Scientist: A phenylalanine sits between two lysines in a proline-rich loop of our target, an RRM domain-containing protein from Gnathostomata. The target sequence is: MVRDPRVGRIWTKSKELDLPIPKFKVDEQYVGPVPPKQVTFAKLNDNVREEFLRDMCKKYGEVEEVKILYNPKNKKHLGIAKVVFATVKGAKETVQHLHSTSVMGNIIHVVLDTKGA

The starting binder, a 92-residue minibinder, is: HHHSNTPMARRLRRRARRLADRLMAYLRAQGNEAAAIRVDGFAEYMRDNDVTPDEALEIIENLIGMMRGVDRERVFRRLWRIAALAIEAHQQ

Predicted starting complex, target first:
């Protein structure tokens, strides 16, 4: 069965979400290649900020992006972050060394973002 | 915020946790541990923080935008249900 190309529209039932998902706009460079490897962090202490997370990860490989998920109103973050590495090796080493370790008192979870496909 | 400890609030929180666990199990069965642990963090955040429906919607949209390899429609509906239960629990 052909999948509906308007997946974003369906999942939110909102016209606004249709527009952002199929197009663009995520970045000016959206048409470029997909970043090589992405890692999810969870259970992060609220005091872990982007600079700390970047510094912690750069030991394992070149870091292209760090994004922490925040509540938009109070800037308290959800303990969840995304880190994108330039290489598969950097992502895998980060998972291997950091998963289930203690960072600022929290035992953090670190896993590769597989495509599931 | 754990302000409310009424029997109804506790029931709503238990139901929200059950839905989160089921969504996590579904994601793990698909081989997507990264998505599963994001759901866990989301459920804990919604349990511990009183957020508005608009805030919850924005958090869910950002959370799904960070996920790869998921059926976004299915994940959204389940996250929204978890959020709705948590929000209601805070209002008890």
């Amino acid at each position: 069965m052909v999948r509906d190309p308007r997946v974003g529209r369906i999942w939110t039932k909102s016209k606004e979400l249709d527009l952002p998902i199929p197009k663009f706009k995520v970045d000016e460079q959206y048409v470029g290649p997909v970043p090589p490897k992405q890692v999810t962090f969870a259970k992060l202490n609220d005091n872990v900020r982007e600079e700390f997370l970047r510094d912690m990860c750069k030991k394992y490989g070149e870091v292209e992006e760090v994004k922490i998920l925040y509540n938009p109103k109070n800037k308290k973050h959800l303990g969840i972050a995304k880190v994108v590495f330039a290489t598969v090796k950097g992502a895998k080493e980060t998972v291997q060394h950091l998963h289930s370790t203690s960072v600022m008192g929290n035992i953090i979870h670190v896993v590769l973002d597989t495509k599931g496909a | 915020h754990h302000h409310s400890n009424t029997p109804m609030a506790r029931r709503l929180r238990r139901r929200a946790r059950r839905l989160a666990d089921r969504l996590m199990a579904y994601l793990r069965a698909q081989g997507n541990e990264a998505a599963a642990i994001r759901v866990d963090g989301f459920a804990e955040y919604m349990r511990d923080n009183d957020v508005t429906p608009d805030e919850a919607l924005e958090i869910i949209e950002n959370l799904i935008g960070m996920m790869r390899g998921v059926d976004r429609e299915r994940v959204f509906r389940r996250l929204w249900r978890i959020a709705a239960l948590a929000i209601e629990a805070h209002q008890q």

How do they meet?

Colleague: Mainly through the binder's second and third helices, which lie across the target's strands and nearby loops. All structures and effects here come from comparing computed models, with nothing measured. Substitutions are always in the binder, and each mutant is compared with the parent, the best design so far.

Scientist: How does the mutant with R38D, Y45R and R72M fare?

Colleague: Worse, in the prediction, with no reliable pose. Binder R38 pairs with target D113, which aspartate might repel, and binder Y45 hydrogen-bonds to target N71. Either change could matter.

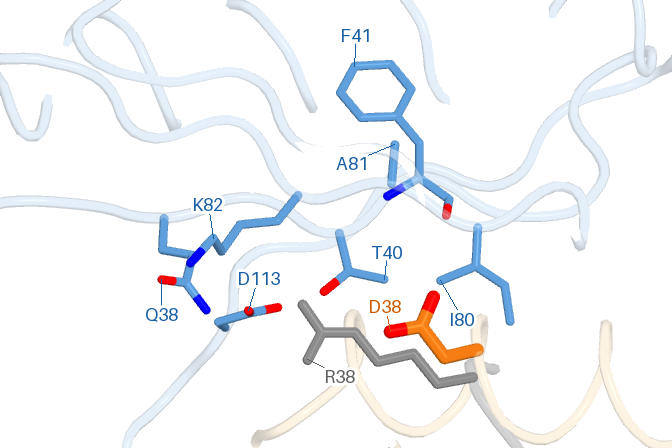
R38D near target T40, I80 and D113, with the old side chain gray, the new one orange and target residues blue. The close-ups each come from a single predicted structure, whose polar contacts are dashed; only those that persist from model to model count as bonds in the text.

Scientist: Characterise the effect of G31S, I37A and E73V.

Colleague: Unfavourable: predicted binding suffers, and the placement becomes uncertain. Binder I37 covers target T40, A42 and V111. Alanine probably leaves that patch underfilled, though it isn't tested alone.

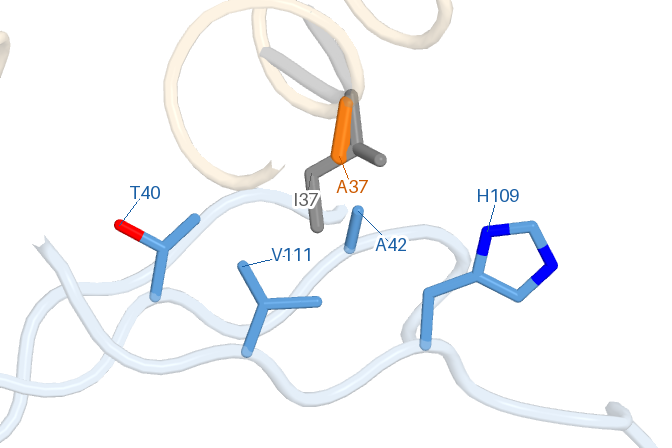
I37A beside target T40, A42 and V111.

Scientist: Are Y45R, L63F and I64T together a gain or a loss?

Colleague: Seemingly a loss, and the model finds no convincing arrangement. Binder Y45 and L63 rest on target L78 and L69, respectively. Added charge or bulk could upset those leucine contacts.

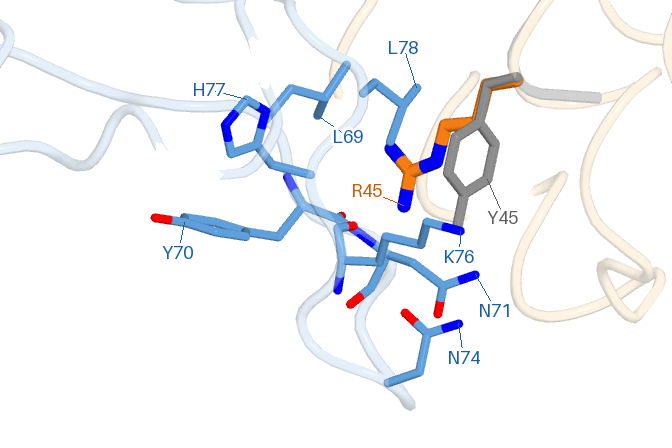
Y45R near target N71, K76 and L78.

Scientist: What would you anticipate from I37R, E61L and F76Y?

Colleague: A predicted decline, without a dependable pose. Arginine would bring charge into the largely nonpolar patch under binder I37. But binder F76, which touches target W11, changes too, so the cause stays open.

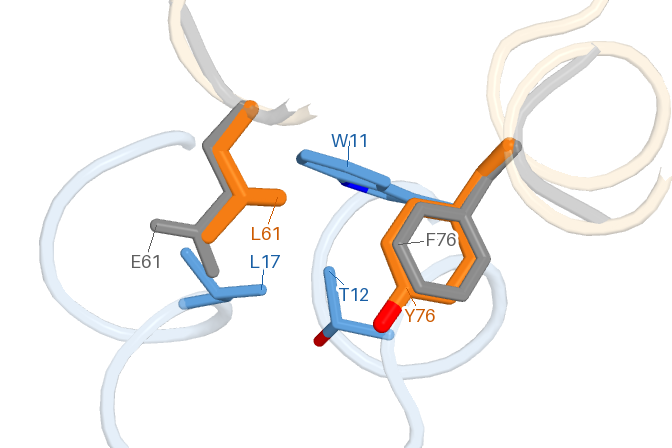
F76Y and E61L with target W11, T12 and L17.

Scientist: Would swapping the parent for N32D, F42R and E73D help?

Colleague: No, it's a predicted setback, with the docking unresolved. Binder F42 only grazes target L78 and I80, but arginine may suit those hydrophobic neighbours poorly. The other substitutions could contribute.

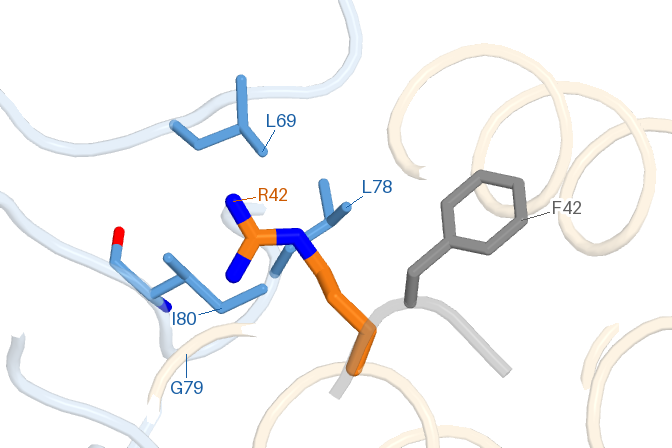
F42R near target L69, L78 and I80.

Scientist: How does A34L alone fare?

Colleague: It is predicted to fare worse, and no pose is trustworthy. Binder A34 sits against target D113, and I infer there is too little room for leucine.

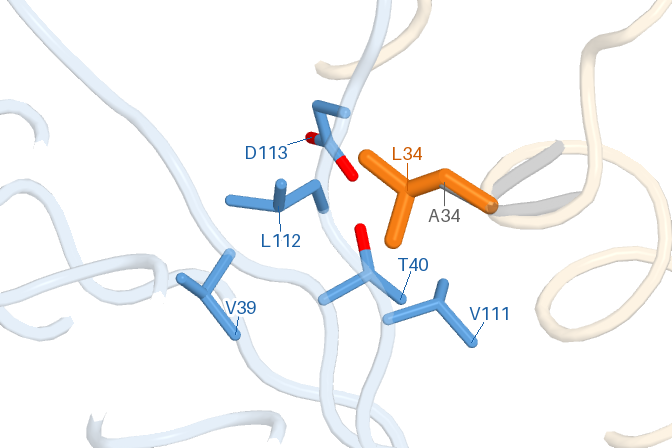
A34L beside target T40, V111 and D113.

Scientist: What is the effect of E44D, E55Y and R68E?

Colleague: Unfavourable for modelled binding, with no clear fit. Shortening binder E44 could strain its salt bridge to target K43, while replacing binder E55 removes an acid beside target K73. Their effects can't be separated.

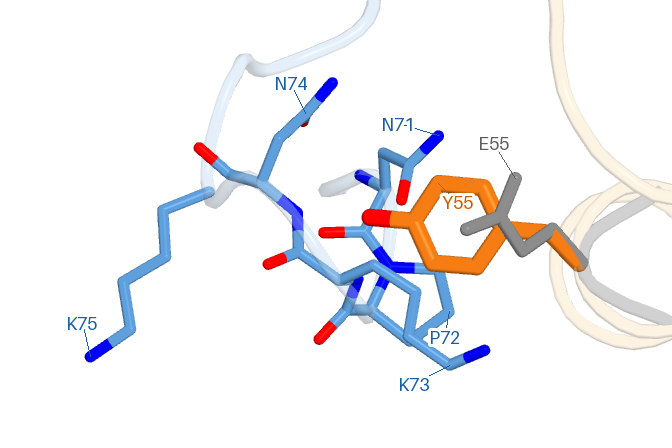
E55Y near target N71, P72 and K73.

Scientist: Gain or loss for Y45F, N62D and M66W?

Colleague: A large predicted gain, and this becomes the parent. Binder M66 touches target L69, A81 and K82; tryptophan keeps those and adds K67, I68 and I80, though the backbone hydrogen bond to target Q38 goes. Its broad ring plausibly covers the strands better. Binder F45 lies on target K76 and L78, without the hydrogen bond to N71, and binder D62 stays on target L69. The pose also shifts, bringing binder R72 onto target F24, that loop phenylalanine. No single substitution can take the credit yet.

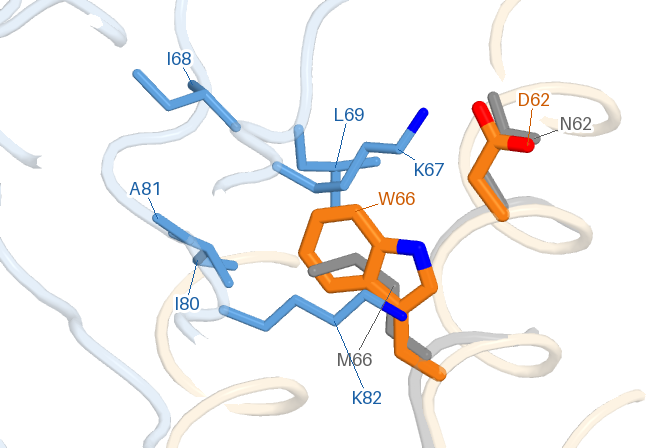
M66W and N62D with target K67, L69, I80 and K82.

Scientist: What would you expect from adding D40E, L57E and F76A?

Colleague: A predicted improvement, and all three carry forward. Binder E40 keeps the salt bridge to target K43. Binder E57 reaches target F24 as well as P22, while A76 keeps F24 and lets go of P22. Binder I60, E61 and W80 now meet F24, as I64 and R72 leave it. Perhaps removing the binder's ring lets the target's ring settle in.

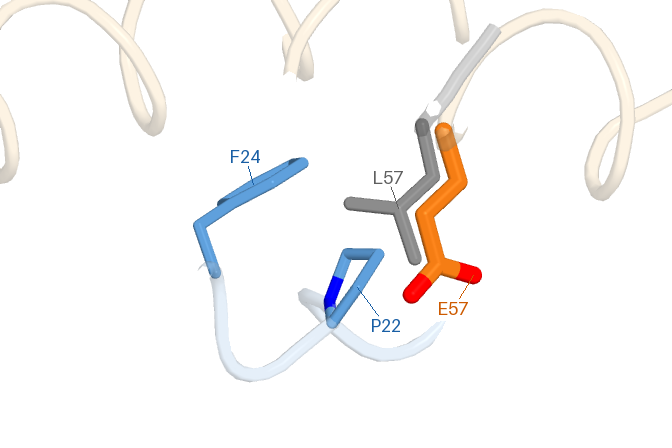
L57E beside target P22 and F24.

Scientist: Would going back with W66M improve on this parent?

Colleague: No, the model calls it a setback. Methionine loses target I68 and I80, and binder P53 comes off target L19. This isolates the tryptophan's contribution and supports the idea that broad coverage matters here.

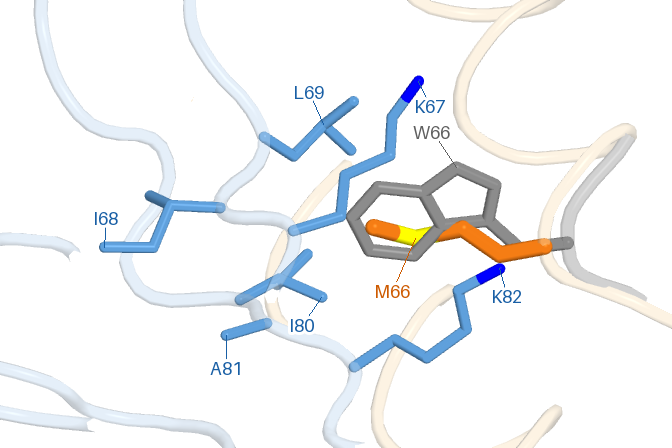
W66M against target K67, I68, L69 and I80.

Scientist: How does L63Y fare?

Colleague: Far worse, by prediction, with no credible pose left. Binder L63 nestles against target L69. An aromatic ring probably crowds that spot, which would also fit the earlier mutant containing L63F.

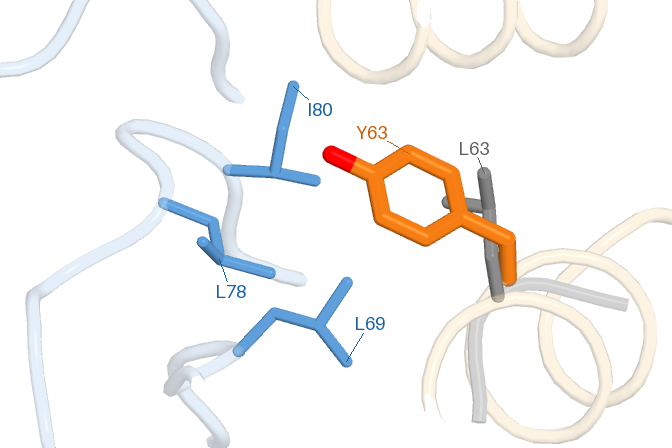
L63Y near target L69, L78 and I80.

Scientist: Characterise N49E.

Colleague: Unfavourable: computed binding suffers. Glutamate trades a hydrogen bond to target K76 for a salt bridge, but binder E33 loses target V111 and binder I59 loses target L78. An exposed charge pair may not repay that lost packing.

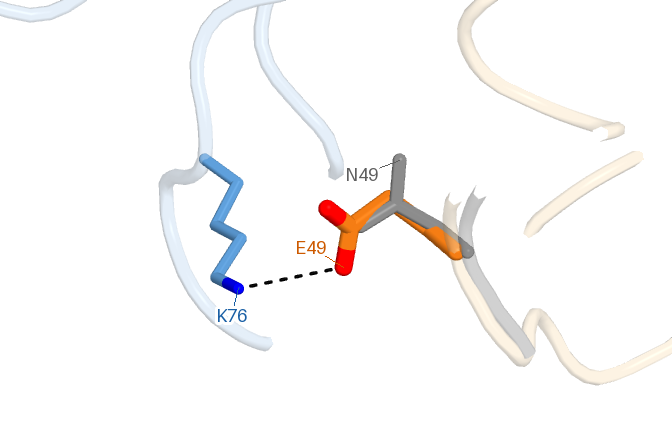
N49E beside target K76.

Scientist: Is R38M a gain or a loss?

Colleague: Seemingly a gain in the model, so it joins the parent. Methionine stays against target T40, giving up arginine's hydrogen bond there and its salt bridge to target D113. Binder R68 picks up target K115. An uncharged chain may be cheaper to bury, but the contacts don't really explain the gain.

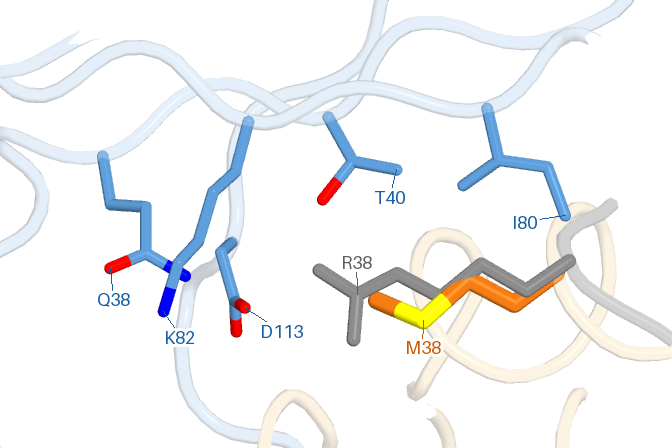
R38M near target Q38, T40 and D113.

Scientist: What do you anticipate for E73D on its own?

Colleague: Essentially no predicted change, so the parent stays. The shorter acid drops its contact with target V26, while binder L85 gains target L17. The V26 contact looks dispensable.

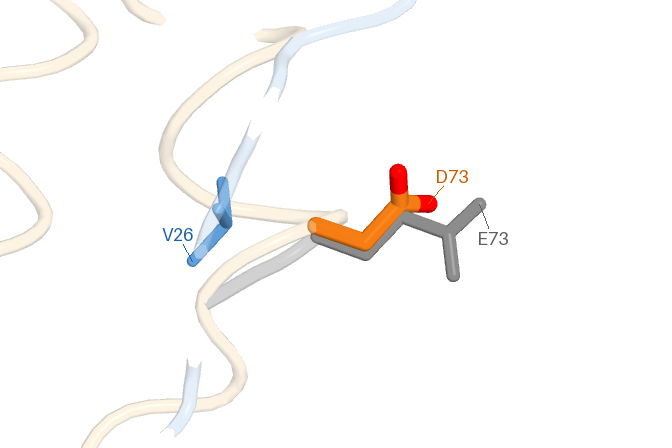
E73D beside target V26.

Scientist: Would reverting with F45Y be an upgrade?

Colleague: No, it's predicted to be a lateral change, and F45 remains. Tyrosine keeps target K76 and L78 and restores the hydrogen bond to N71. Binder N49 regains its bond to target K76, while binder E55 leaves target N71. The shared ring appears to matter more than the hydroxyl.

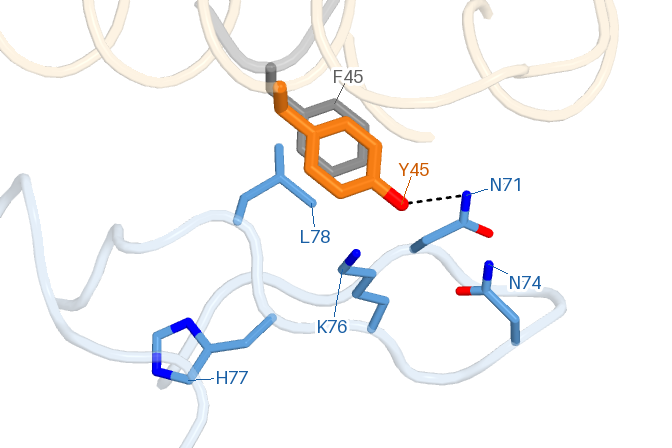
F45Y with target N71, K76 and L78.

Scientist: How does the mutant with A34V, F45W and E61R fare?

Colleague: It is modelled as far worse. Binder V34 adds target T40 and V111, and binder W45 trades target K76 for N71 and a hydrogen bond to the H77 backbone. However, binder R61 only skims target F24, binder N49 and E55 lose contacts, and the salt bridge from binder E58 to target K73 breaks. Extra bulk may displace the helices, or arginine may be unwelcome near target K23. Neither idea is isolated.

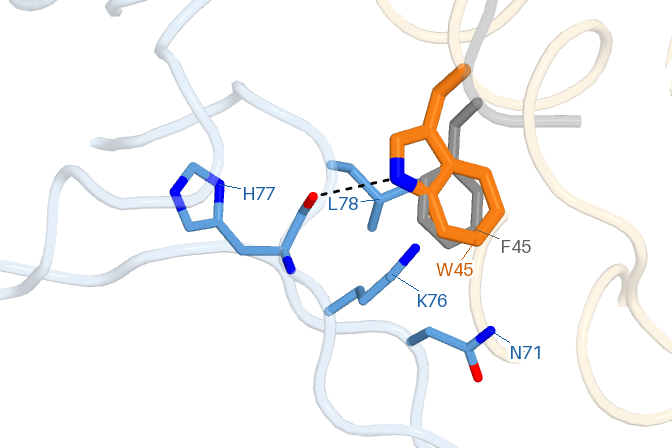
F45W near target N71, H77 and L78.

Scientist: And the effect of E40D?

Colleague: Neutral: predicted binding is about the same, and E40 stays. Aspartate packs less against target K43 but keeps the salt bridge; binder N49 and R68 each shed a contact. Either acid seems adequate, suggesting that the earlier gain with D40E owes more to L57E, F76A or both.

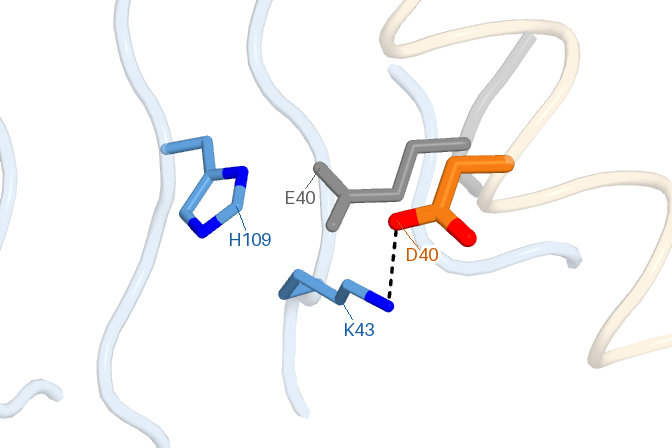
E40D near target K43 and H109.

Scientist: Which design comes out best overall?

Colleague: The one carrying R38M, D40E, Y45F, L57E, N62D, M66W and F76A. It is predicted to bind far better than the start, with a confidently modelled interface. Its sequence is: HHHSNTPMARRLRRRARRLADRLMAYLRAQGNEAAAIMVEGFAEFMRDNDVTPDEAEEIIEDLIGWMRGVDRERVARRLWRIAALAIEAHQQ

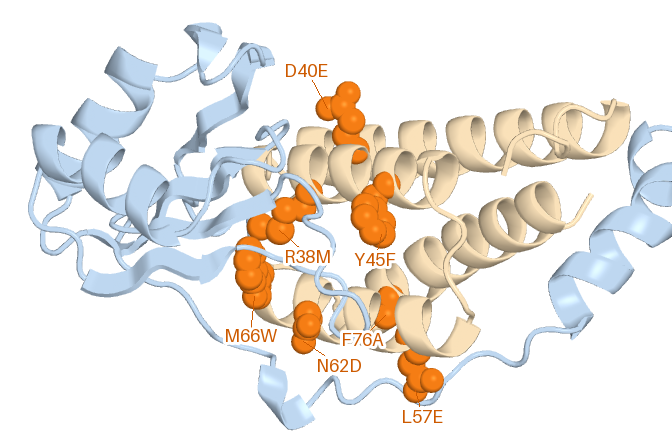
The final complex, with the target pale blue, the binder pale orange and side chains that differ from the start as orange spheres.

Scientist: So what does this target want from a binder?

Colleague: The predictions favor well-fitted nonpolar packing on the strands. That means tryptophan at binder position 66, spanning target K67 to L69 and I80 to K82, and leucine at 63 against target L69. They favor methionine over arginine at 38, a small residue at 34, and phenylalanine or tyrosine at 45 on target L78. Binder I37 covers target T40, A42 and V111 in the best design, though it is never varied alone.

In the loop, the preferred model surrounds target F24 with binder E57, I60, E61, A76 and W80, whose separate contributions are unresolved. Around the edge, binder acids at 40 and 44 pair with target K43, and one at 58 with target K73.

The predictions argue against leucine at binder position 34, tyrosine at 63 and glutamate at 49. They also caution against judging by polar bonds alone: here one substitution gains a salt bridge and fares worse, while another gives one up and fares better.